# Swapping residues in an antibody against an archaeal HTH iclR-type domain

The target is an HTH iclR-type domain-containing protein from Archaea.

Target sequence (its residues carry no prefix): MSDTKIFRRMPRKLLEKVAALPDMLKEPFVALYCLESSLNRPVKAAEVAKHIGKARAYTHSLLLQLERLGLVKTSKKGKVKLFSINPERGKKE

Starting antibody Fv (heavy-chain residues prefixed H:, light-chain residues L:, each chain numbered sequentially): VH: QVQLQQPGAELVQPGTSVRLSCKASGYFFNTLAIHWVKQRPGQGLEWIGEILLLYDVVNYNEKFKTKATLTVDKSSSTAYMQLSSLTSEDSAVYYCTREENPLLGIQYWGQGTLVTVSA VL: DIQMTQSPASLSASVGETVTITCRASGNVYSPLAWYQQKQGKSPQLLVYNANTLADGVPSRFSGSESGTQYSLKINSLQPEDFGSYYCQHYLSLPWTFGSGTKLELK

Predicted starting complex, target first:
Amino acid sequence: MSDTKIFRRMPRKLLEKVAALPDMLKEPFVALYCLESSLNRPVKAAEVAKHIGKARAYTHSLLLQLERLGLVKTSKKGKVKLFSINPERGKKE
Amino acid sequence: QVQLQQPGAELVQPGTSVRLSCKASGYFFNTLAIHWVKQRPGQGLEWIGEILLLYDVVNYNEKFKTKATLTVDKSSSTAYMQLSSLTSEDSAVYYCTREENPLLGIQYWGQGTLVTVSA
Amino acid sequence: DIQMTQSPASLSASVGETVTITCRASGNVYSPLAWYQQKQGKSPQLLVYNANTLADGVPSRFSGSESGTQYSLKINSLQPEDFGSYYCQHYLSLPWTFGSGTKLELK
């Protein structure tokens, strides 16, 4: 799903919060949203990094910033940390 | 000029609460987060927690989650930290700090409030 | 939680000397690491962010570096205004933690 199409499908409340993000956080957030929607599962930092063409460690740090903002949540499967969109931030107004 | 204004000192009694203020004198709404940091006399720095202004999120260091309560009044550009059930271990300088860009760390520090808890 | 182990705790040096202060992270922090300077009676001030990038207005005699989980702050040709305390701090993940500090004193 293209980034442009993803923006059109986001709930308005979520789109407003994405628009307010520092620019460096927009790309990994949109990538995570797209990947989770396509894969129907939580996503690894490496998968997001591949999608946006950035280093894994850098991408991991940006996803952790999105977690502290409450837009992304983490989970584990074994030793692997996984990322997903926080469902409470996607609720309708 | 200082962009974050804190009272210089607070003298308080054990077992009471105190609310420390941190007033931004300019670009408060360009702020991603306000952090609070504790420094006991002659000792290092401890991160207490943060309030993320646009996201209605407060994150605490587990050590302080029952001691400190962080709030903000956006209309007055003032952040607050309430410290409860004060003991001598709470005597310290408390800094408010301002984060604008998550890649840059903390760029702006208030001058700190010296809290003294005395019998 | 990631802890930052800072050394030395104190350091005496003369003007013109070169000194190095180190922090070791208990886990991978990568680039989100800052160094702060605190002069006596003053607030900390940012010197370095992203492990090796100087904050605006910081003299080029300061430099930061990273090797694995070890981070260093180097001060070339110390000036009188450089004496005070120095702290590392990671900001990769919550909680944010500081090193214990290094007091740099005039010999």

Every structure and binding outcome here is a computational prediction, and none is an experimental measurement.

## The heavy-chain loops and CDR-L1

Variant 1. Would you expect H:E99F + L:Y30E to loosen the starting design's hold on the target?

Prediction: Yes, it loosens greatly. In the starting design, H:E99 forms a salt bridge with target R68, and L:Y30 rests against A57. The variant has no reliable modelled pose. Phenylalanine cannot pair with arginine's charge, and glutamate is a poor substitute for a ring lying on alanine, so either swap could be responsible.

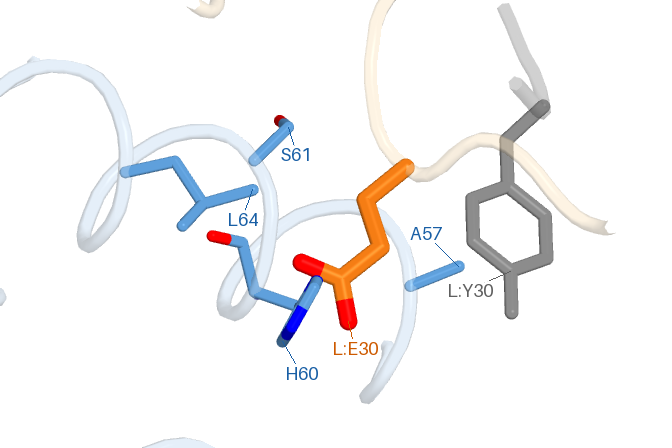
L:Y30E, laid onto the earlier pose near target A57, H60, S61 and L64, with the old side chain gray, the new one orange and target residues blue. Each close-up shows one of several predicted models, with close polar atoms joined by dashes; only those that persist from model to model count as bonds in the text.

Variant 2. Would H:Y55F tighten or loosen the grip on the target?

Prediction: Tighten it. H:Y55, in CDR-H2, packs against target L21, L69 and L71 and makes a backbone hydrogen bond to R89. Phenylalanine keeps all of these and also reaches K17. Neighbouring H:L54 gains contact with L21, although H:L32 loses L69 and L:Y91 loses its backbone hydrogen bond to Q65. A leucine-rich patch probably suits the ring better without its polar hydroxyl. H:Y55F is carried forward.

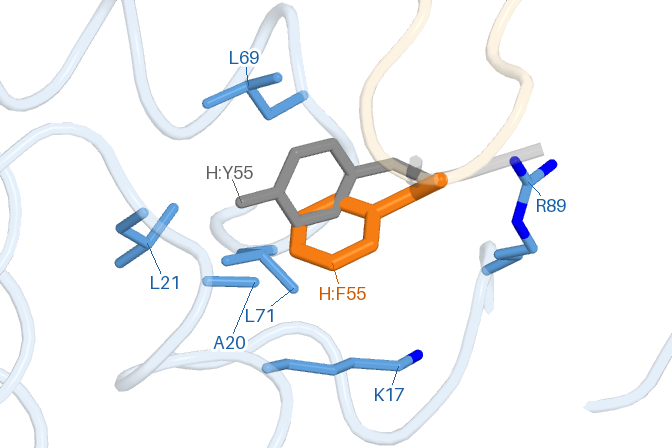
H:Y55F among target K17, A20, L21, L69, L71 and R89.

Variant 3. Is L:P32H a favourable change for binding the target?

Prediction: No, it is less favourable than the best design so far. L:P32, in CDR-L1, only grazes target S61, and histidine only grazes S61 and Q65. Elsewhere, H:L32, H:E50 and H:P102 gain packing on L69, R68 and P22 respectively, while H:L54 loses A20 and L21. These mixed changes do not clearly explain the decline.

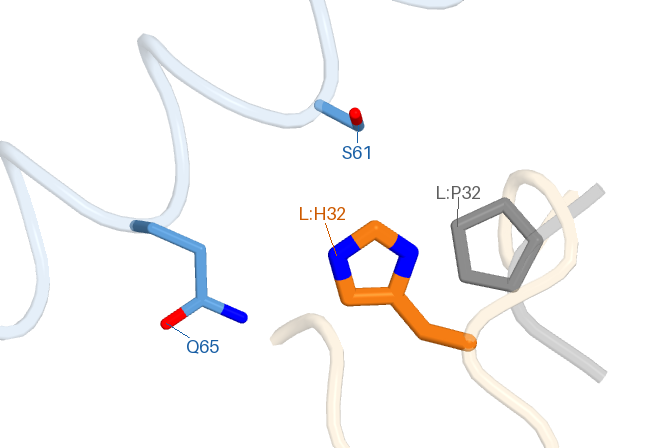
L:P32H beside target S61 and Q65.

Variant 4. If H:F55V + L:L92Q were built, would it beat the best design so far at binding the target?

Prediction: Probably not; it would fall far short. H:F55 covers target K17, L21, L69 and L71, while L:L92, in CDR-L3, lies against S61 and L64. No dependable pose emerges after the swaps. Valine may be too short to span the leucine patch, and glutamine makes the second site more polar, but their effects cannot be separated.

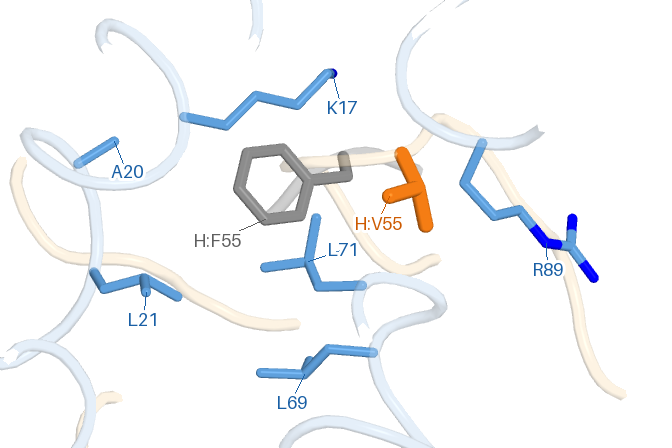
H:F55V with target K17, L21, L69 and L71.

Variant 5. Would ordering H:F55G + H:D56F + H:L103K give a better binder than the best design so far?

Prediction: No, a much worse binder. Glycine gives up every steady contact that H:F55 makes. The ring introduced next door does not take over, since H:56 has no stable contact as either aspartate or phenylalanine. In CDR-H3, H:103 trades packing on target Y58 for M24, and L:Y91 regains its bond to Q65. Uncovering the leucine patch is a plausible cause, though it is not tested alone.

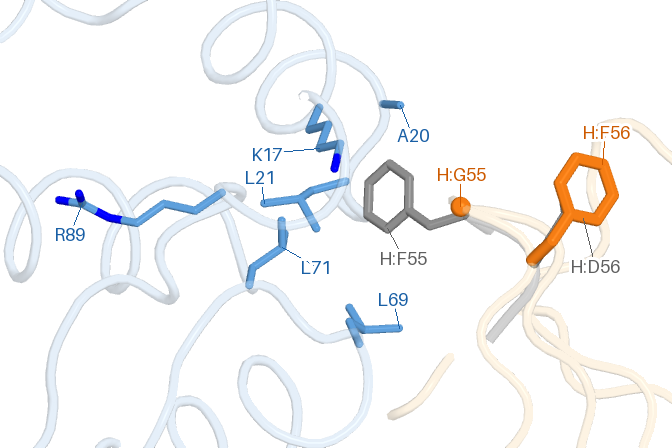
H:F55G and H:D56F near target L21, L69, L71 and R89.

## CDR-H2 and the neighbouring loops

Variant 6. What does H:E50Y + H:N101L do to the strength of the complex?

Prediction: It weakens it sharply. H:E50 forms another salt bridge with target R68, whereas H:N101 only brushes M24. The variant cannot be placed on the target with confidence. Removing a negative charge from beside the arginine seems the likelier cause, as the asparagine has little contact to lose.

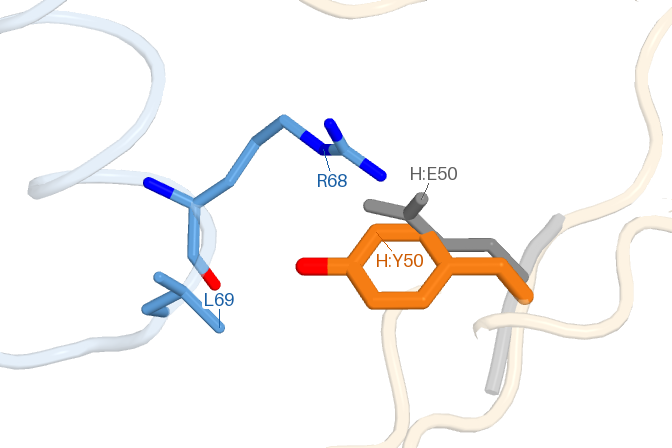
H:E50Y, laid onto the earlier pose, beside target R68 and L69.

Variant 7. Would you expect H:E50D + H:F55W to loosen the hold on the target?

Prediction: Yes, considerably. The swaps alter both the salt bridge to target R68 and the ring on the leucine patch, and leave no trustworthy pose. Each looks conservative, but aspartate has a shorter reach than glutamate, and tryptophan needs more room than phenylalanine. Keeping the chemical class at both positions is not enough here.

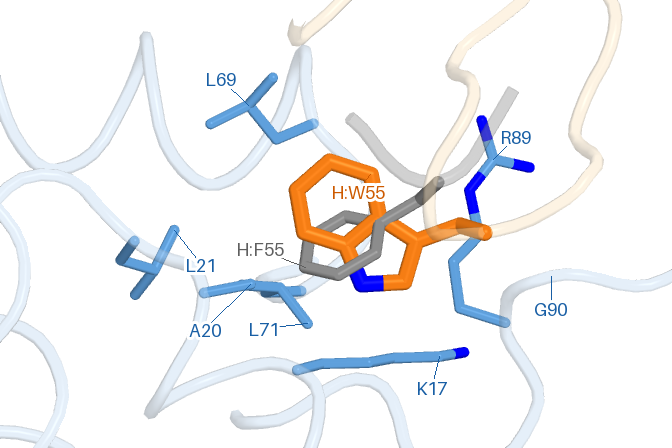
H:F55W with target K17, L21, L69, L71 and R89.

Variant 8. Would L:P32E tighten or loosen the grip?

Prediction: Loosen it, by a wide margin. The proline has only a glancing contact with target S61, yet this single swap leaves the pose uncertain. Lost contacts cannot account for that. One possibility is that a negative charge is poorly accommodated at this spot in the interface.

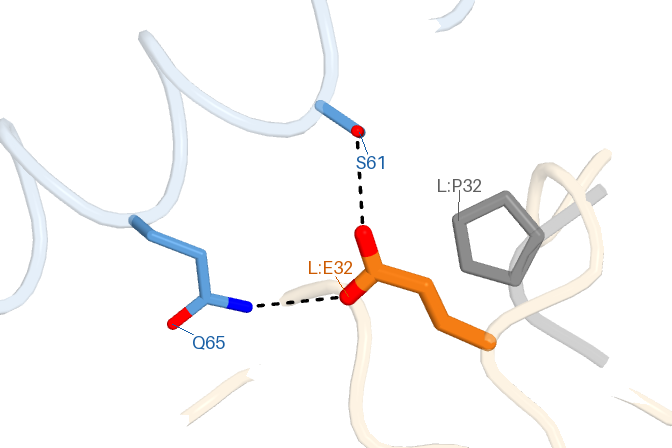
L:P32E near target S61 and Q65.

Variant 9. Is H:D56L + H:V57F + L:S93T favourable for binding?

Prediction: No, strongly unfavourable. H:V57 lightly touches target R68, L69 and R89, and phenylalanine packs on L69 and G70. H:56 still has no steady partner, and L:93 just skims L64 before and after. H:L32 and H:E50 even gain packing on L69 and R68. The contacts leave the drop unexplained, and show that extra packing need not improve a prediction.

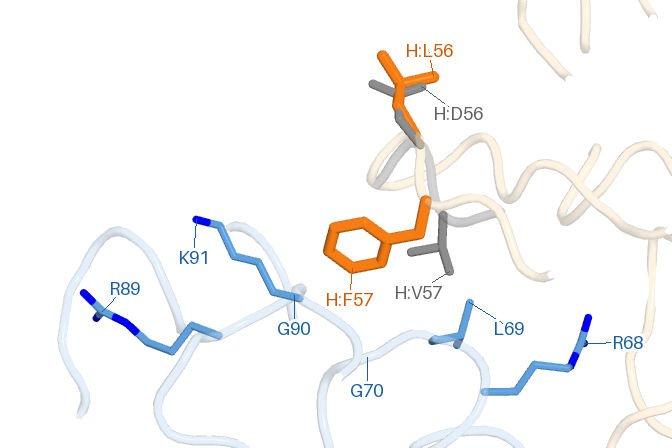
H:V57F and H:D56L near target R68, L69, G70 and R89.

## CDR-L3, CDR-H1 and CDR-H3

Variant 10. If L:L92Y + L:L94Q were built, would it outdo the best design so far at binding?

Prediction: Probably not; it would fall short. Tyrosine keeps L:L92's packing on target S61 and L64 and adds a hydrogen bond to H60. However, L:L94 packs against R68, which glutamine hardly reaches. H:P102 gains P22, while H:L54 loses A20 and L21. The lost packing may outweigh the new bond, so this pair says little about tyrosine alone.

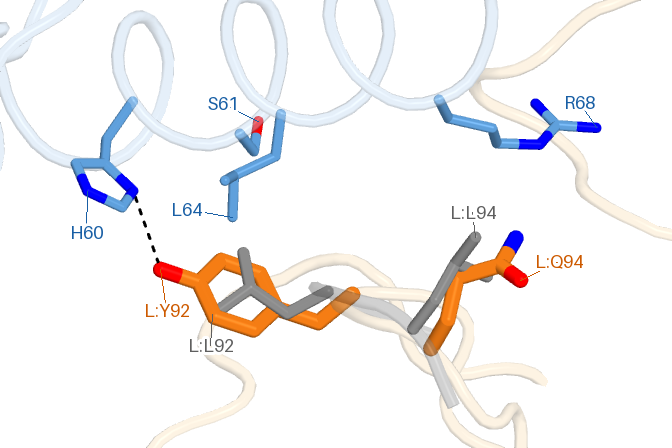
L:L92Y and L:L94Q with target H60, S61, L64 and R68.

Variant 11. Would ordering H:L32F + H:L103M + L:P32H give a better binder?

Prediction: Yes, a better binder. H:L32, in CDR-H1, only grazes target P22, R68 and L69, whereas phenylalanine packs on R68 and L69. Methionine keeps H:103's contact with Y58 and extends to S61, L62 and Q65. L:H32 now packs on S61, and H:V57 and L:Y30 gain L69 and H60 respectively.

The broader ring and the long, flexible methionine plausibly fill space that the leucines leave open. L:P32H alone is unfavourable in variant 3, so it either works differently in this company or is outweighed by the other swaps. All three are carried forward.

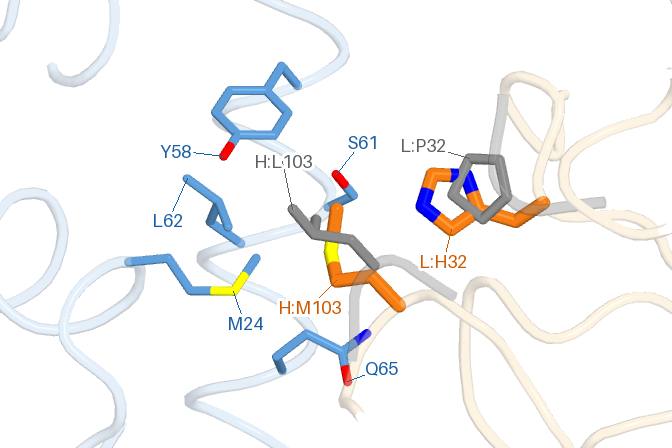
H:L103M and L:P32H with target Y58, S61, L62 and Q65.

Variant 12. What does H:I106L + L:L92E do to the strength of the complex?

Prediction: It strengthens it. L:L92 packs on target S61 and L64. Glutamate instead packs against H60, hydrogen-bonds to it and forms a salt bridge with K81. H:106 has no steady contact with either side chain. The pose shifts: H:F32 gains Q65 and L:W96 gains R68, while H:L54 loses A20, H:F55 loses L71 and H:M103 loses Y58.

An acid suits the neighbouring histidine and lysine, which makes L:E92 the likelier contributor, though an indirect effect of H:L106 remains possible. Both swaps are carried forward.

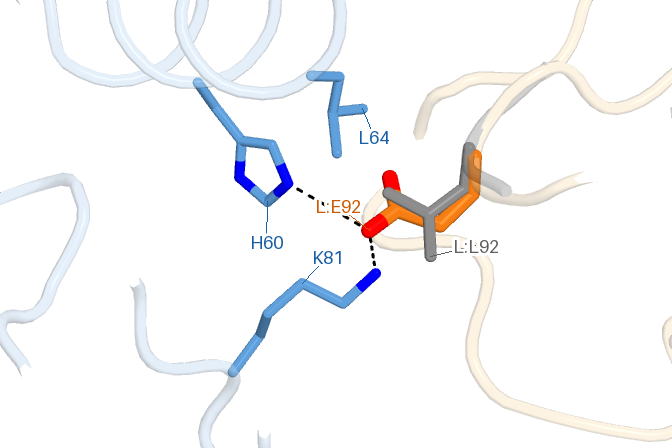
L:L92E with target H60, L64 and K81, the old binder laid onto the new pose.

## The aromatic contacts and their surroundings

Variant 13. Would you expect H:F55R + L:Y30W + L:W96Q to loosen the hold?

Prediction: Yes, it loosens a great deal. H:F55 now covers target K17, A20, L21 and L69. Arginine packs on L69 and L71 and hydrogen-bonds to the L69 backbone, but gives up the other three. L:Y30 touches H60 and K81, while tryptophan keeps only H60. Glutamine at L:96 scarcely touches R68, where the tryptophan packs. H:L54 gains P22 and H:M103 gains S61, apparently too little to offset losses at three aromatic sites.

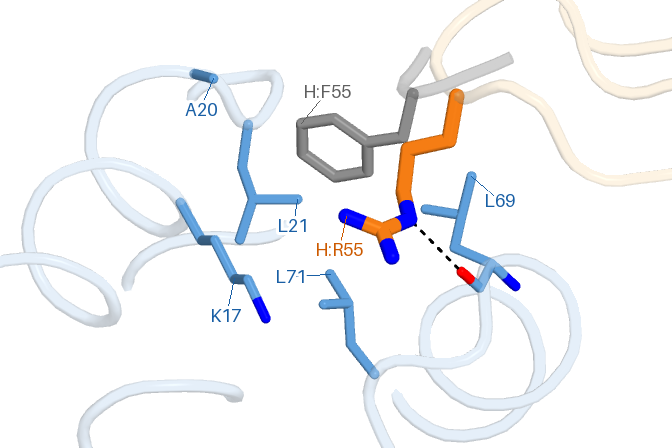
H:F55R with target K17, A20, L21, L69 and L71.

Variant 14. Would H:F32V + L:E92H tighten or loosen the grip?

Prediction: Loosen it severely. H:F32 packs on target Q65, R68 and L69, and L:E92 engages H60 and K81. No credible pose is found for the variant. Valine lacks the ring's reach, and histidine cannot offer K81 a negative charge, so both swaps may contribute.

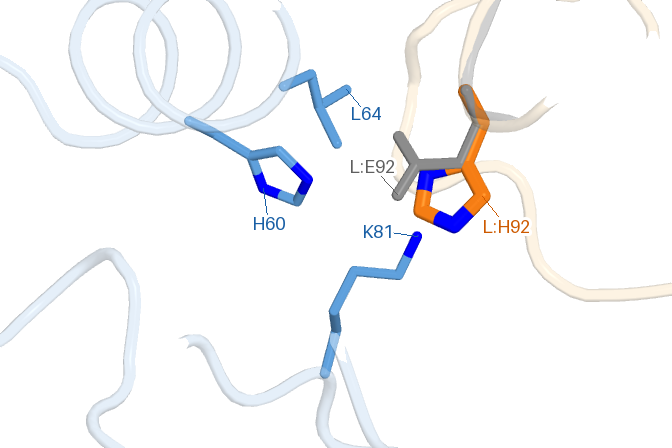
L:E92H, laid onto the earlier pose, near target H60, L64 and K81.

Variant 15. Is H:F55E + H:P102Y + L:H32L a favourable change for binding?

Prediction: No, highly unfavourable. Glutamate at H:55 packs on target R68 and L69, abandoning K17, A20 and L21. The other two positions go from faint contacts to real packing: H:Y102 on P22, M24, L25 and Q65, and L:L32 on A57, H60 and S61. Other CDR-H3 residues also gain contacts, but H:F32 loses Q65 and L69, and H:N59 loses its hydrogen bond to the R68 backbone. The new packing may come at the expense of more valuable interactions around R68 and the leucines.

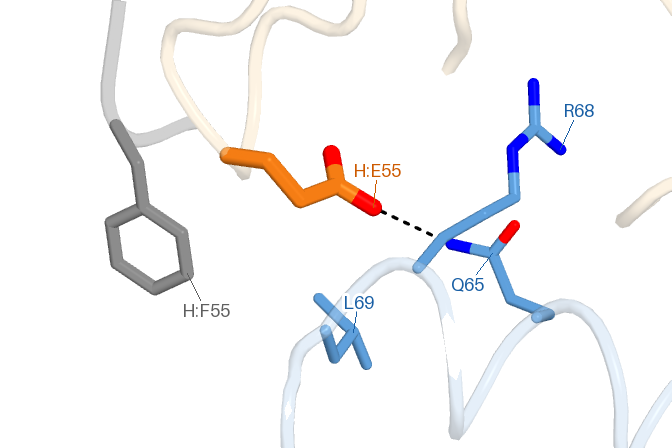
H:F55E with target Q65, R68 and L69, the old binder laid onto the new pose.

## The acidic residues of CDR-H3 and CDR-H2

Variant 16. If H:E100Y were built, would it beat the best design so far at binding?

Prediction: Probably not; they would be about even. Neither glutamate nor tyrosine makes steady contact with the target from this CDR-H3 position, which may explain the tolerance. H:M103 gains R68 and H:F32 loses Q65 and L69, with no clear net effect. The swap is not kept.

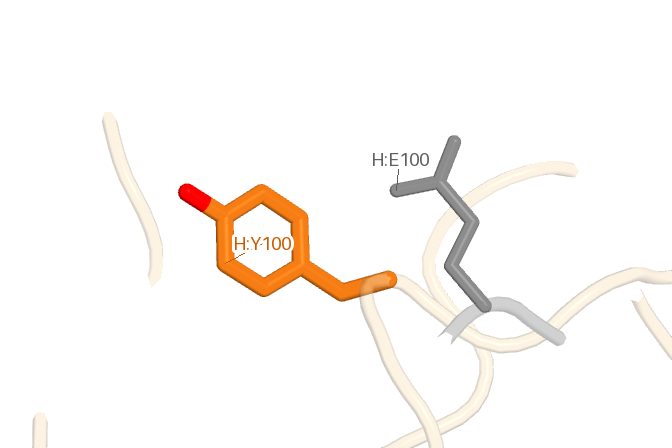
H:E100Y, the old binder laid onto the new pose, with no target residue close enough to draw.

Variant 17. Would ordering H:E50Y alone give a better binder?

Prediction: No, a far worse binder. Tyrosine packs on target R68 and hydrogen-bonds to its backbone, but the salt bridge is gone. The pose shifts, H:F32 loses Q65 and L69, and H:L52 loses R68, while H:Y60 and H:K65 pick up contacts at the target's C-terminal end. This isolates one swap from variant 6 and suggests that H:E50 helps hold the arrangement around R68 in place.

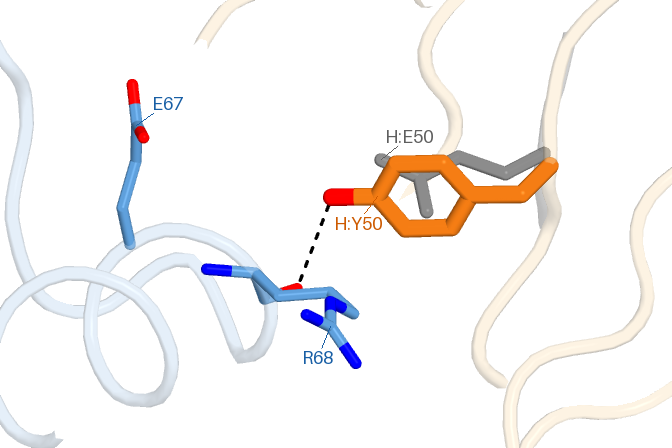
H:E50Y beside target E67 and R68, the old binder laid onto the new pose.

## The whole interface

The best design overall is variant 12, which carries H:L32F + H:Y55F + H:L103M + H:I106L + L:P32H + L:L92E. It has a confidently modelled interface and is predicted to bind far better than the starting design.

Final sequence: VH: QVQLQQPGAELVQPGTSVRLSCKASGYFFNTFAIHWVKQRPGQGLEWIGEILLLFDVVNYNEKFKTKATLTVDKSSSTAYMQLSSLTSEDSAVYYCTREENPMLGLQYWGQGTLVTVSA VL: DIQMTQSPASLSASVGETVTITCRASGNVYSHLAWYQQKQGKSPQLLVYNANTLADGVPSRFSGSESGTQYSLKINSLQPEDFGSYYCQHYESLPWTFGSGTKLELK

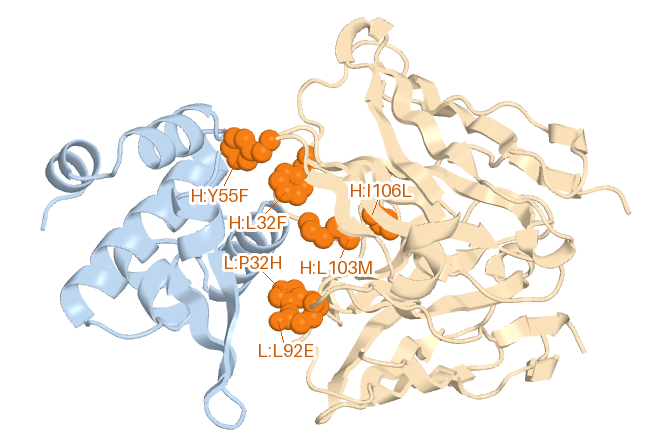
The whole final complex, with the target pale blue, the binder pale orange and side chains that differ from the start as orange spheres.

The predictions favour a binder that surrounds the target's helical residue R68. H:E50 and H:E99 supply salt bridges, H:N59 hydrogen-bonds to its backbone, and H:F32, H:L52 and L:W96 pack against it. The case for glutamate is clearest at H:50, since H:99 is changed only alongside another swap.

Beside R68, the patch around target L21 and L69 favours nonpolar side chains. H:F55 spans it, with H:F32, H:L52, H:L54 and H:V57 also resting on L69. Phenylalanine is predicted to beat tyrosine at H:55. Every variant with a smaller, larger or charged residue there fares much worse, although each includes other swaps.

At target H60 and K81, the favoured design pairs an acid, L:E92, with an aromatic neighbour, L:Y30. H:M103, H:L106 and L:H32 arrive in winning combinations, but their individual benefit is unproven.

The predictions argue against removing the acids around R68, stripping the ring from H:55 or placing glutamate at L:32. They also give no reason to add bulky side chains where there is no target partner, or to gain peripheral packing at the cost of the contacts with R68 and L69.